Student: The target is bacteriohemerythrin from Variovorax: MGSATSTSAAFAWTDDLRLGWAPMDAIHEEFVELVRSLLSALPEEISEKLQAIRTHTEQHFAEEERWMDESGFPARSCHAEEHAAVLASMAGVTRKVAAGHVEAARDLARALIDWFPSHAGYLDSALAQWLCKQHLGGQPVVLRRSIAAPSQLTPETLGIQAC

The starting nanobody, numbered sequentially, is: QVQLQESGGGLVQAGGSLRLSCAASGRIDVIFNVGWFRQAPGKEREFVAAVNLISGNTYYADSVKGRFTISRDNAKNTVFLQMNSLKPEDTAVYYCAGLRNLVVSRSDEDYDYWGKGTQVTVSS

In silico complex, binder last:
Amino acid sequence: MGSATSTSAAFAWTDDLRLGWAPMDAIHEEFVELVRSLLSALPEEISEKLQAIRTHTEQHFAEEERWMDESGFPARSCHAEEHAAVLASMAGVTRKVAAGHVEAARDLARALIDWFPSHAGYLDSALAQWLCKQHLGGQPVVLRRSIAAPSQLTPETLGIQAC
Amino acid sequence: QVQLQESGGGLVQAGGSLRLSCAASGRIDVIFNVGWFRQAPGKEREFVAAVNLISGNTYYADSVKGRFTISRDNAKNTVFLQMNSLKPEDTAVYYCAGLRNLVVSRSDEDYDYWGKGTQVTVSS
């Protein structure tokens, strides 16, 4: 039988999703709220809410890619490829909704709920730590408190996957 | 850039079982769904089953529900199709396909990568 045990855990912004780079955390909080809004949308609200999350996600990914470019982030290519695949998914769902298949929008919201914590926990977390290190270099600064980190930030300690 | 290779096809008597495998290699990090499709001679290619590689959710064509099971081995980047209670009508070339989209599709036109197919023949 198909998996009936996929849990719809309450998808809400919590401190567990915070990565420690304030501009990224702000964008992620907005993303989480937009996904929740799309999941609970009435049928007549779906087109508008789908466009809102699509616009936000385009800006969200463009900002992260700008940060990767400006900071020389080592895993840029894999990160950007995943971004492109997610945007392509949203474009496809937009076309299905326009053709009358409005249920595809909720399927997208559920897929984003499943996807985001893994993406954030591995790929975005690595970028956030990279950015914090670069901004805190040079002058005496206090790294924002987090779980005790390894003594050195490297692609391995940040969970960066080879492309 | 993504390679899919099916295996496990063959000849089997009605009522028998086969297990198909789909091994994926290359840039597989953006393949969010894997589907199985089949095509019998003179017929259109049709959806059989799919699995979402993030959630583990599975999807089946009505004609195979209860008889076929799709699963994956995360360690080996392999998706399996266990086919039980096979009927002559299941005779077809079975194709593994990869989908770059987060939302599963039953339409072969949406899938981005295709294997070469493996023949399954069910004799009476």
């Amino acid at each position: 039988m198909g998996s009936a045990t996929s849990t719809s855990a309450a998808f809400a912004w919590t401190d567990d999703l915070r990565l420690g780079w304030a501009p990224m955390d702000a964008i992620h909080e907005e993303f989480v709220e937009l996904v929740r809004s799309l999941l609970s949308a009435l049928p007549e609200e779906i087109s508008e809410k789908l466009q809102a999350i699509r616009t936000h996600t385009e800006q969200h990914f463009a900002e992260e890619e700008r940060w990767m470019d400006e900071s020389g982030f080592p895993a840029r290519s894999c990160h950007a490829e995943e971004h492109a695949a997610v945007l392509a998914s949203m474009a496809g769902v937009t076309r299905k909704v326009a053709a009358g298949h409005v249920e595809a929008a909720r399927d997208l919201a559920r897929a984003l709920i499943d996807w985001f914590p893994s993406h954030a926990g591995y790929l975005d977390s690595a970028l956030a730590q990279w950015l914090c290190k670069q901004h805190l270099g040079g002058q005496p600064v206090v790294l924002r408190r987090s779980i005790a980190a390894p003594s050195q930030l490297t692609p391995e300690t940040l969970g960066i996957q080879a492309c | 850039q993504v390679q899919l290779q099916e295996s496990g096809g063959g000849l089997v008597q009605a009522g028998g079982s086969l297990r198909l495998s789909c091994a994926a290699s290359g840039r597989i990090d953006v393949i969010f769904n894997v589907g199985w499709f089949r095509q019998a001679p003179g017929k259109e290619r049709e959806f059989v089953a799919a699995v979402n590689l993030i959630s583990g959710n599975t999807y089946y064509a009505d004609s195979v529900k209860g008889r076929f099971t799709i699963s994956r081995d995360n360690a080996k980047n392999t998706v399996f199709l266990q086919m039980n209670s096979l009927k002559p009508e299941d005779t077809a070339v079975y194709y593994c396909a990869g989908l770059r989209n987060l939302v599963v599709s039953r339409s072969d036109e949406d899938y981005d990568y295709w294997g070469k197919g493996t023949q399954v023949t069910v004799s009476s």

Tutor: All structures and binding outcomes here are computed, not measured.

Student: The first trial is L102F. The binder's Leu102, in CDR3, packs against the target's Val86, Ser89, Leu112 and Trp115, and its backbone hydrogen-bonds to Ser89. True or false: the variant is predicted to bind less tightly than the starting template.

Tutor: True, far less tightly. No reliable pose emerges, perhaps because a rigid ring is too bulky for this hydrophobic patch.

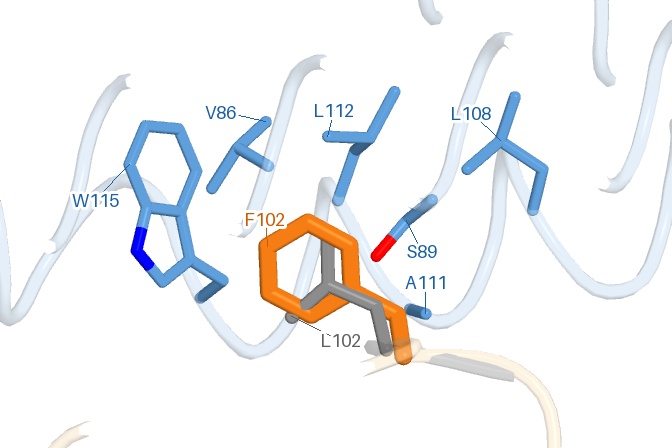
L102F overlaid on the template's pose near Val86, Leu112 and Trp115, with the old side chain gray, the new one orange and target residues blue. These views use one predicted model apiece and draw its polar contacts as dashes; only those that persist from model to model count as bonds in the text.

Student: Does T58I+D110I sacrifice predicted binding strength? Neither the binder's Thr58 in CDR2 nor its Asp110 in CDR3 steadily touches the target.

Tutor: Yes, heavily, and the model cannot place the binder with confidence. The contacts don't explain why.

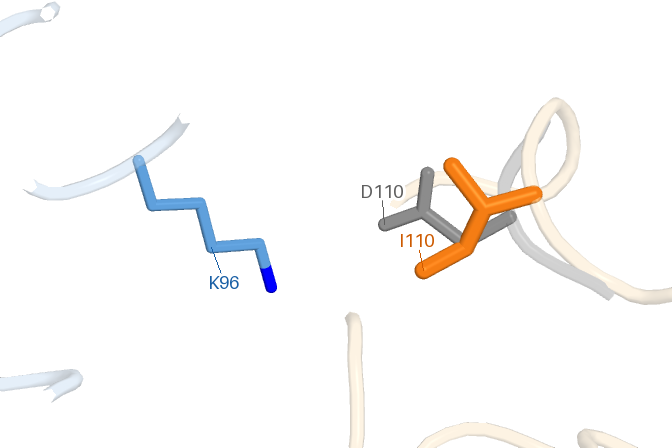
D110I overlaid on the template's pose near the target's Lys96.

Student: R27S+L102T changes Leu102 again, along with CDR1's Arg27, which forms a salt bridge with the target's Glu81. Is predicted binding better, worse or the same?

Tutor: Far worse, with no dependable pose. Serine cannot make that bridge and threonine offers less hydrophobic surface, so either could be responsible.

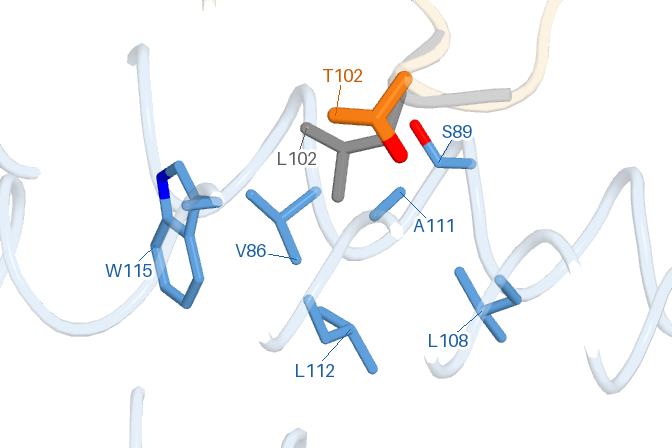
L102T overlaid on the template's pose near the target's Val86, Leu112 and Trp115.

Student: In CDR2, Ile54 rests against the target's Asp114, while Gly56 has no stable contact. Is I54Q+G56L a predicted improvement?

Tutor: No, a step backward. Gln54 lies against the target's Trp115 instead, and Leu56 finds no partner. Losing glycine's flexibility may strain the loop, but the substitutions can't be separated.

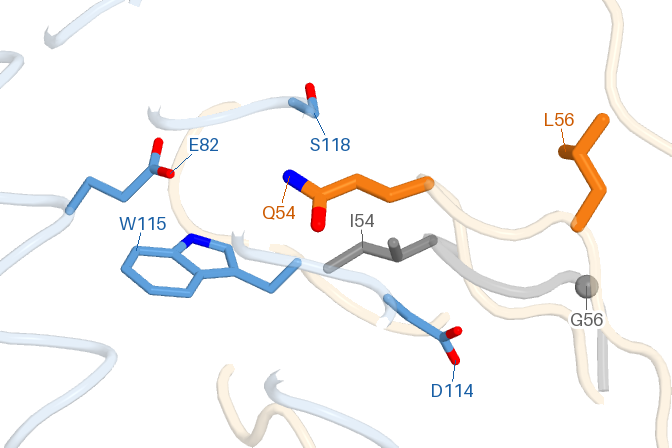
I54Q+G56L with the target's Asp114 and Trp115.

Student: In CDR1, Asp29 sits near the target's Glu81, and Val34 has no steady contact. True or false: D29V+V34S is predicted to bind less tightly.

Tutor: False; more tightly, and it becomes the template. Val29 only grazes Glu81, and Ser34 stays off the target. The binder shifts, losing the Arg27 bridge and the Ile54 contact, while its Phe32 gains the target's Glu82, Val86 and Trp115. Relief of repulsion between negative charges is plausible, though V34S may contribute.

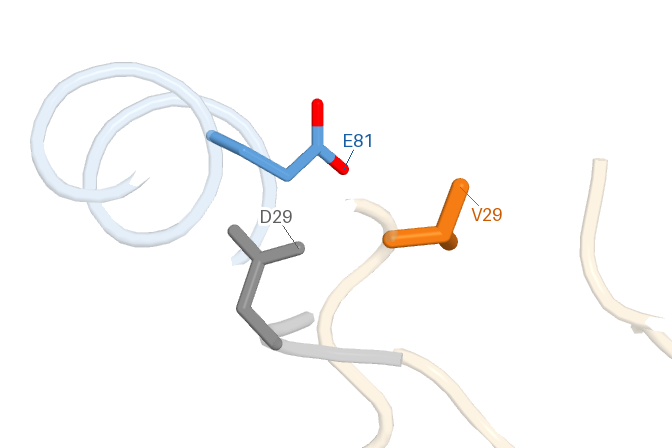
D29V near the target's Glu81, with the old binder overlaid on the new pose.

Student: Does V30I+F32Y sacrifice predicted strength? CDR1's Val30 touches the target's Glu81, Glu82 and Ala85, and Phe32 touches Glu82, Ala85, Val86 and Trp115.

Tutor: Yes. Tyr32 hydrogen-bonds to Glu82 and Trp115 but leaves Ala85 and Val86, and Ile30 also loses Ala85. The new polar bonds apparently don't repay the lost hydrophobic packing.

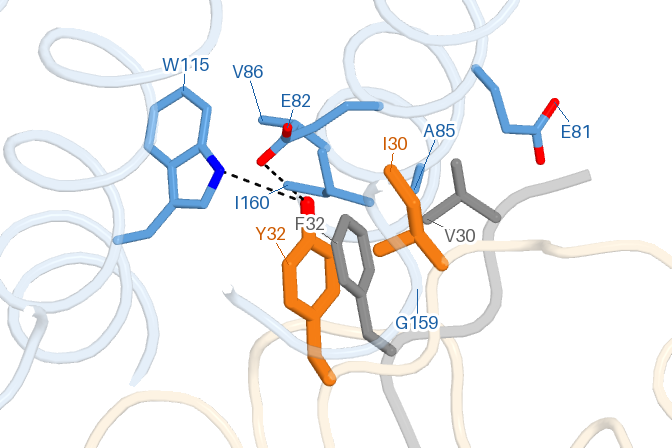
V30I+F32Y with the target's Glu82, Ala85, Val86 and Trp115.

Student: F32V+S55H replaces the same ring, plus CDR2's Ser55, which touches the target's Asp114. Is the prediction better, worse or the same?

Tutor: Much worse. His55 keeps Asp114, but Val32 merely brushes Ala85, the pose moves, and the binder's Val30 loses its contacts. Valine is probably too short to replace the ring.

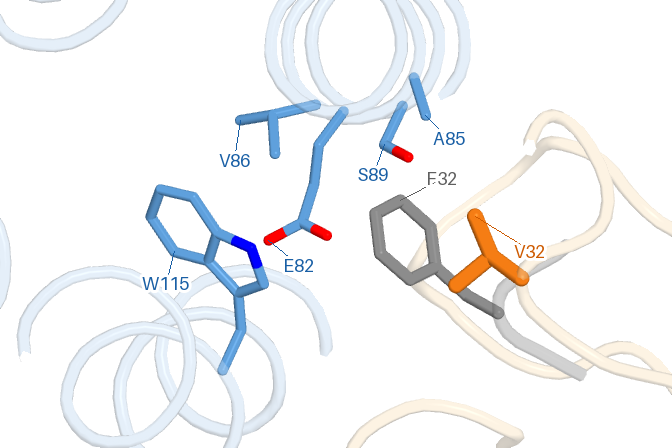
F32V with the target's Ala85, Val86 and Trp115.

Student: Is I28R+V103H a predicted improvement? CDR1's Ile28 has no regular partner, and CDR3's Val103 sits against the target's Asp107 and Leu108.

Tutor: No, a large step backward. Arg28 reaches the target's Gln161, but His103 loses that packing and only skims nearby residues. The binder's Arg100 also loses a salt bridge to Glu81. A polar ring may fit poorly beside Leu108, though Arg28 could share the blame.

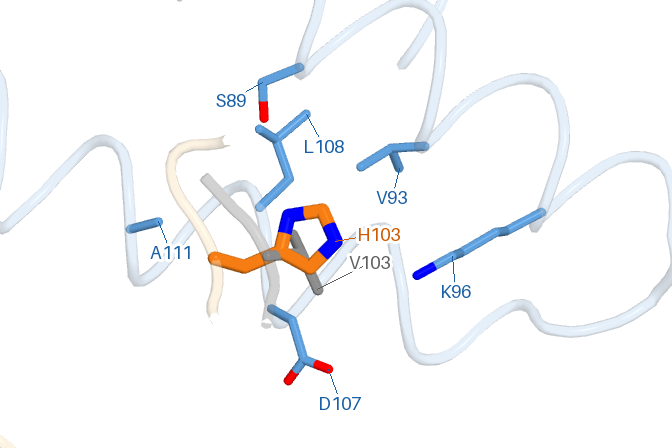
V103H with the target's Val93, Asp107 and Leu108.

Student: F32I+S55N revisits the binder's ring by Trp115 and its serine by Asp114. True or false: predicted binding is weaker.

Tutor: True, far weaker, and no trustworthy pose appears. Isoleucine is hydrophobic but may lack the ring's reach; Asn55's share is unknown.

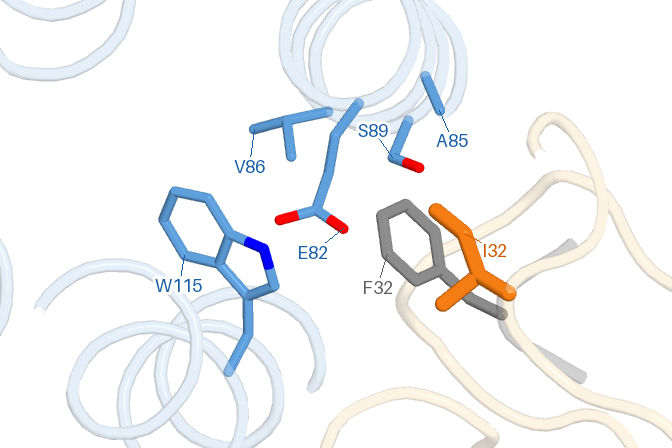
F32I with the target's Ala85, Val86 and Trp115.

Student: Does I28T+F32T, changing the binder's unengaged Ile28 and well-packed Phe32, sacrifice predicted strength?

Tutor: Yes, greatly, and the placement is again uncertain. Small, polar threonine seems a poor substitute for the ring, although neither change is isolated.

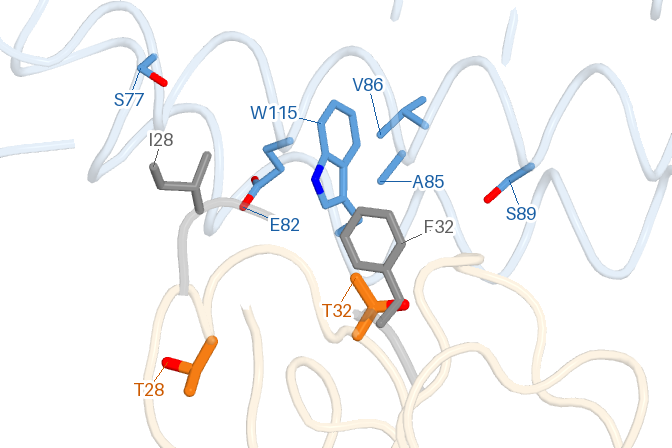
I28T+F32T with the target's Glu82, Val86 and Trp115.

Student: V30R+F32L alters both CDR1 residues that pack against the target's Glu82 and Ala85. Is predicted binding better, worse or the same?

Tutor: Worse. In a shifted pose, Arg30 forms a salt bridge with Glu82 but leaves Ala85, while Leu32 keeps only Ala85. Favorable charge pairing seemingly cannot offset the thinner packing.

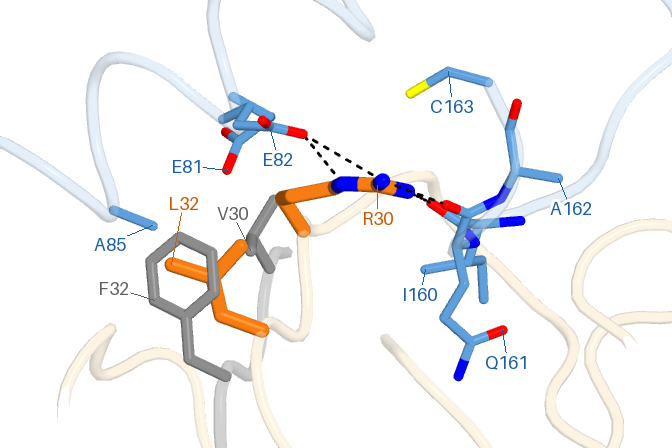
V30R+F32L with the target's Glu81, Glu82 and Ala85.

Student: Is F32M+S55N, again replacing the ring by Trp115 and the serine by Asp114, a predicted improvement?

Tutor: No, a major setback. Asn55 hydrogen-bonds to Asp114, but Met32 holds only Glu82, and the binder moves, with Arg100 losing Glu81 and Ala85. A flexible chain may not replace a broad, flat face.

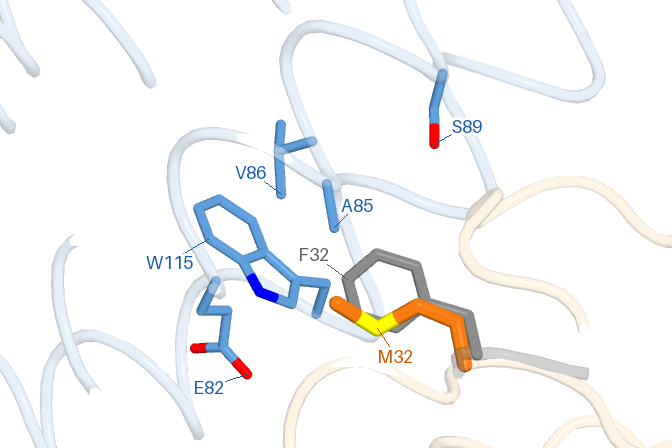
F32M with the target's Glu82, Val86 and Trp115.

Student: The binder's Val29 grazes Glu81, and Val30 lies against Glu81, Glu82 and Ala85. True or false: V29F+V30I is expected to bind less tightly.

Tutor: True. Phe29 packs against the target's Cys78 and Glu81, and the Arg27 bridge returns, but Ile30 keeps only Glu81. The added bulk may push CDR1 out of position.

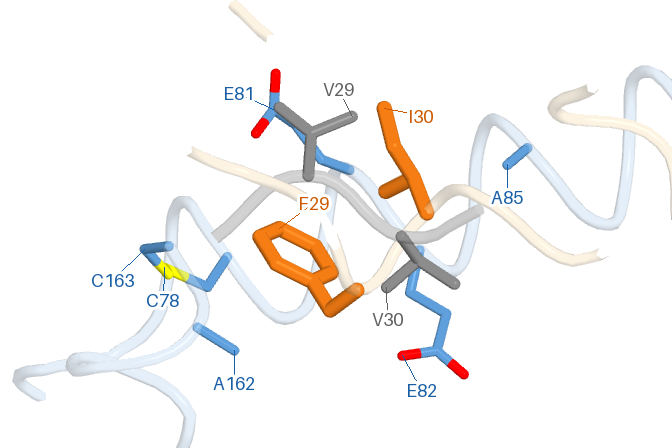
V29F+V30I near the target's Cys78 and Glu81, with the old binder overlaid on the new pose.

Student: Does V103L sacrifice predicted strength? The binder's valine contacts the target's Asp107 and Leu108.

Tutor: No, strength improves, and this is the new template. Leu103 keeps both partners. As the pose adjusts, the binder's Ile54 gains Trp115 and Ile28 gains Ala162, while Leu102 loses Leu112. A longer hydrophobic side chain probably fills this spot better.

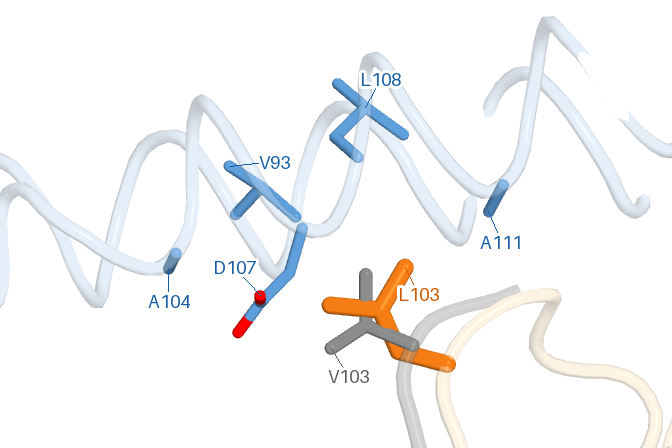
V103L with the target's Val93, Asp107 and Leu108.

Student: Ile28 now touches the target's Ala162, and CDR2's Leu53 just brushes its Leu158. Is I28T+L53D predicted to be better, worse or the same?

Tutor: Better, so both substitutions enter the template. Thr28 lightly touches Glu81, Asp53 has no steady partner, and a shift restores the bridge from Arg27 to Glu81. That may help, but neither substitution can take sole credit.

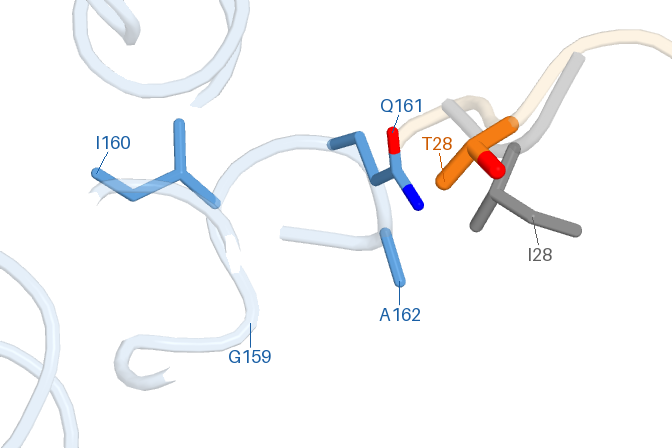
I28T with the target's Gln161 and Ala162.

Student: Is L102K a predicted improvement? The binder's leucine still packs against Val86, Ser89 and Trp115, with its backbone bond to Ser89.

Tutor: No, it falls far behind, without a credible pose. Burying a charge in this hydrophobic patch is probably costly.

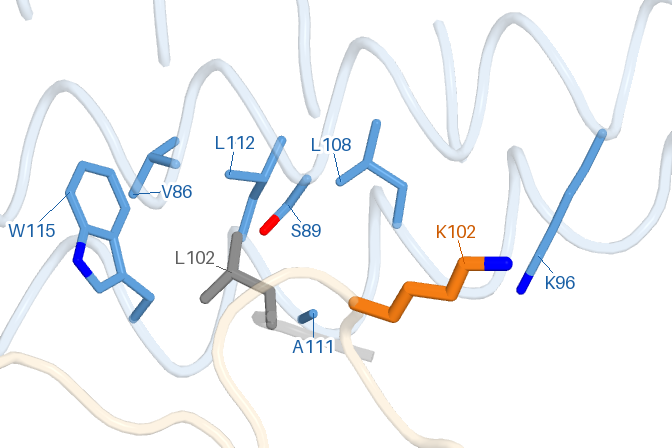
L102K overlaid on the template's pose near the target's Val86, Ser89 and Trp115.

Student: CDR3's Arg100 rests on the target's Ala85. True or false: R100H is predicted to bind less tightly.

Tutor: True, by a wide margin. His100 scarcely reaches Ala85 and Ser89, and the binder's Leu103 loses Leu108. Arginine's length may help seat the loop.

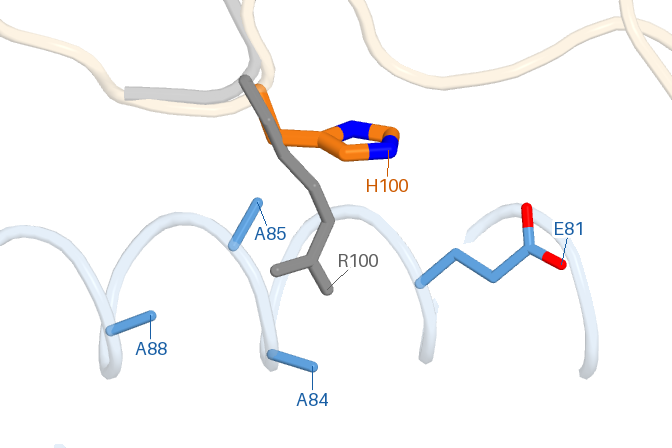
R100H with the target's Glu81, Ala85 and Ala88.

Student: Which design is best overall?

Tutor: The one carrying I28T+D29V+V34S+L53D+V103L, which has a confidently modelled interface and far better predicted binding than the start: QVQLQESGGGLVQAGGSLRLSCAASGRTVVIFNSGWFRQAPGKEREFVAAVNDISGNTYYADSVKGRFTISRDNAKNTVFLQMNSLKPEDTAVYYCAGLRNLLVSRSDEDYDYWGKGTQVTVSS

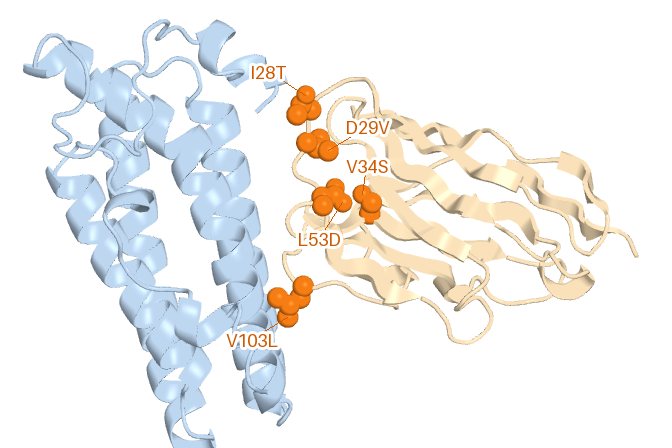
The final complex, with the target pale blue, the binder pale orange and side chains that differ from the start as orange spheres.

Student: What does this target want from a binder?

Tutor: The predictions favor well-fitted hydrophobic side chains against its helices. The binder's Leu102 covers the target's Val86 and Trp115, with a backbone bond to Ser89, and neither an aromatic ring nor a charge replaces it well. Position 103 favors leucine over valine and ends up against Val93, Asp107 and Leu108. Phe32 spans Glu82, Ala85, Val86 and Trp115, beside a compact Val30. Every replacement at those two positions fares worse, although each comes with a second substitution.

Around this core, the binder's long Arg100 rests on Ala85, Asn101 hydrogen-bonds to Ser89, and Ile54 and Ser55 meet Asp114. Near the target's Glu81, the predictions favor a positive Arg27 and an uncharged position 29. They argue against placing a negative charge there, and against trading core packing for new hydrogen bonds or salt bridges.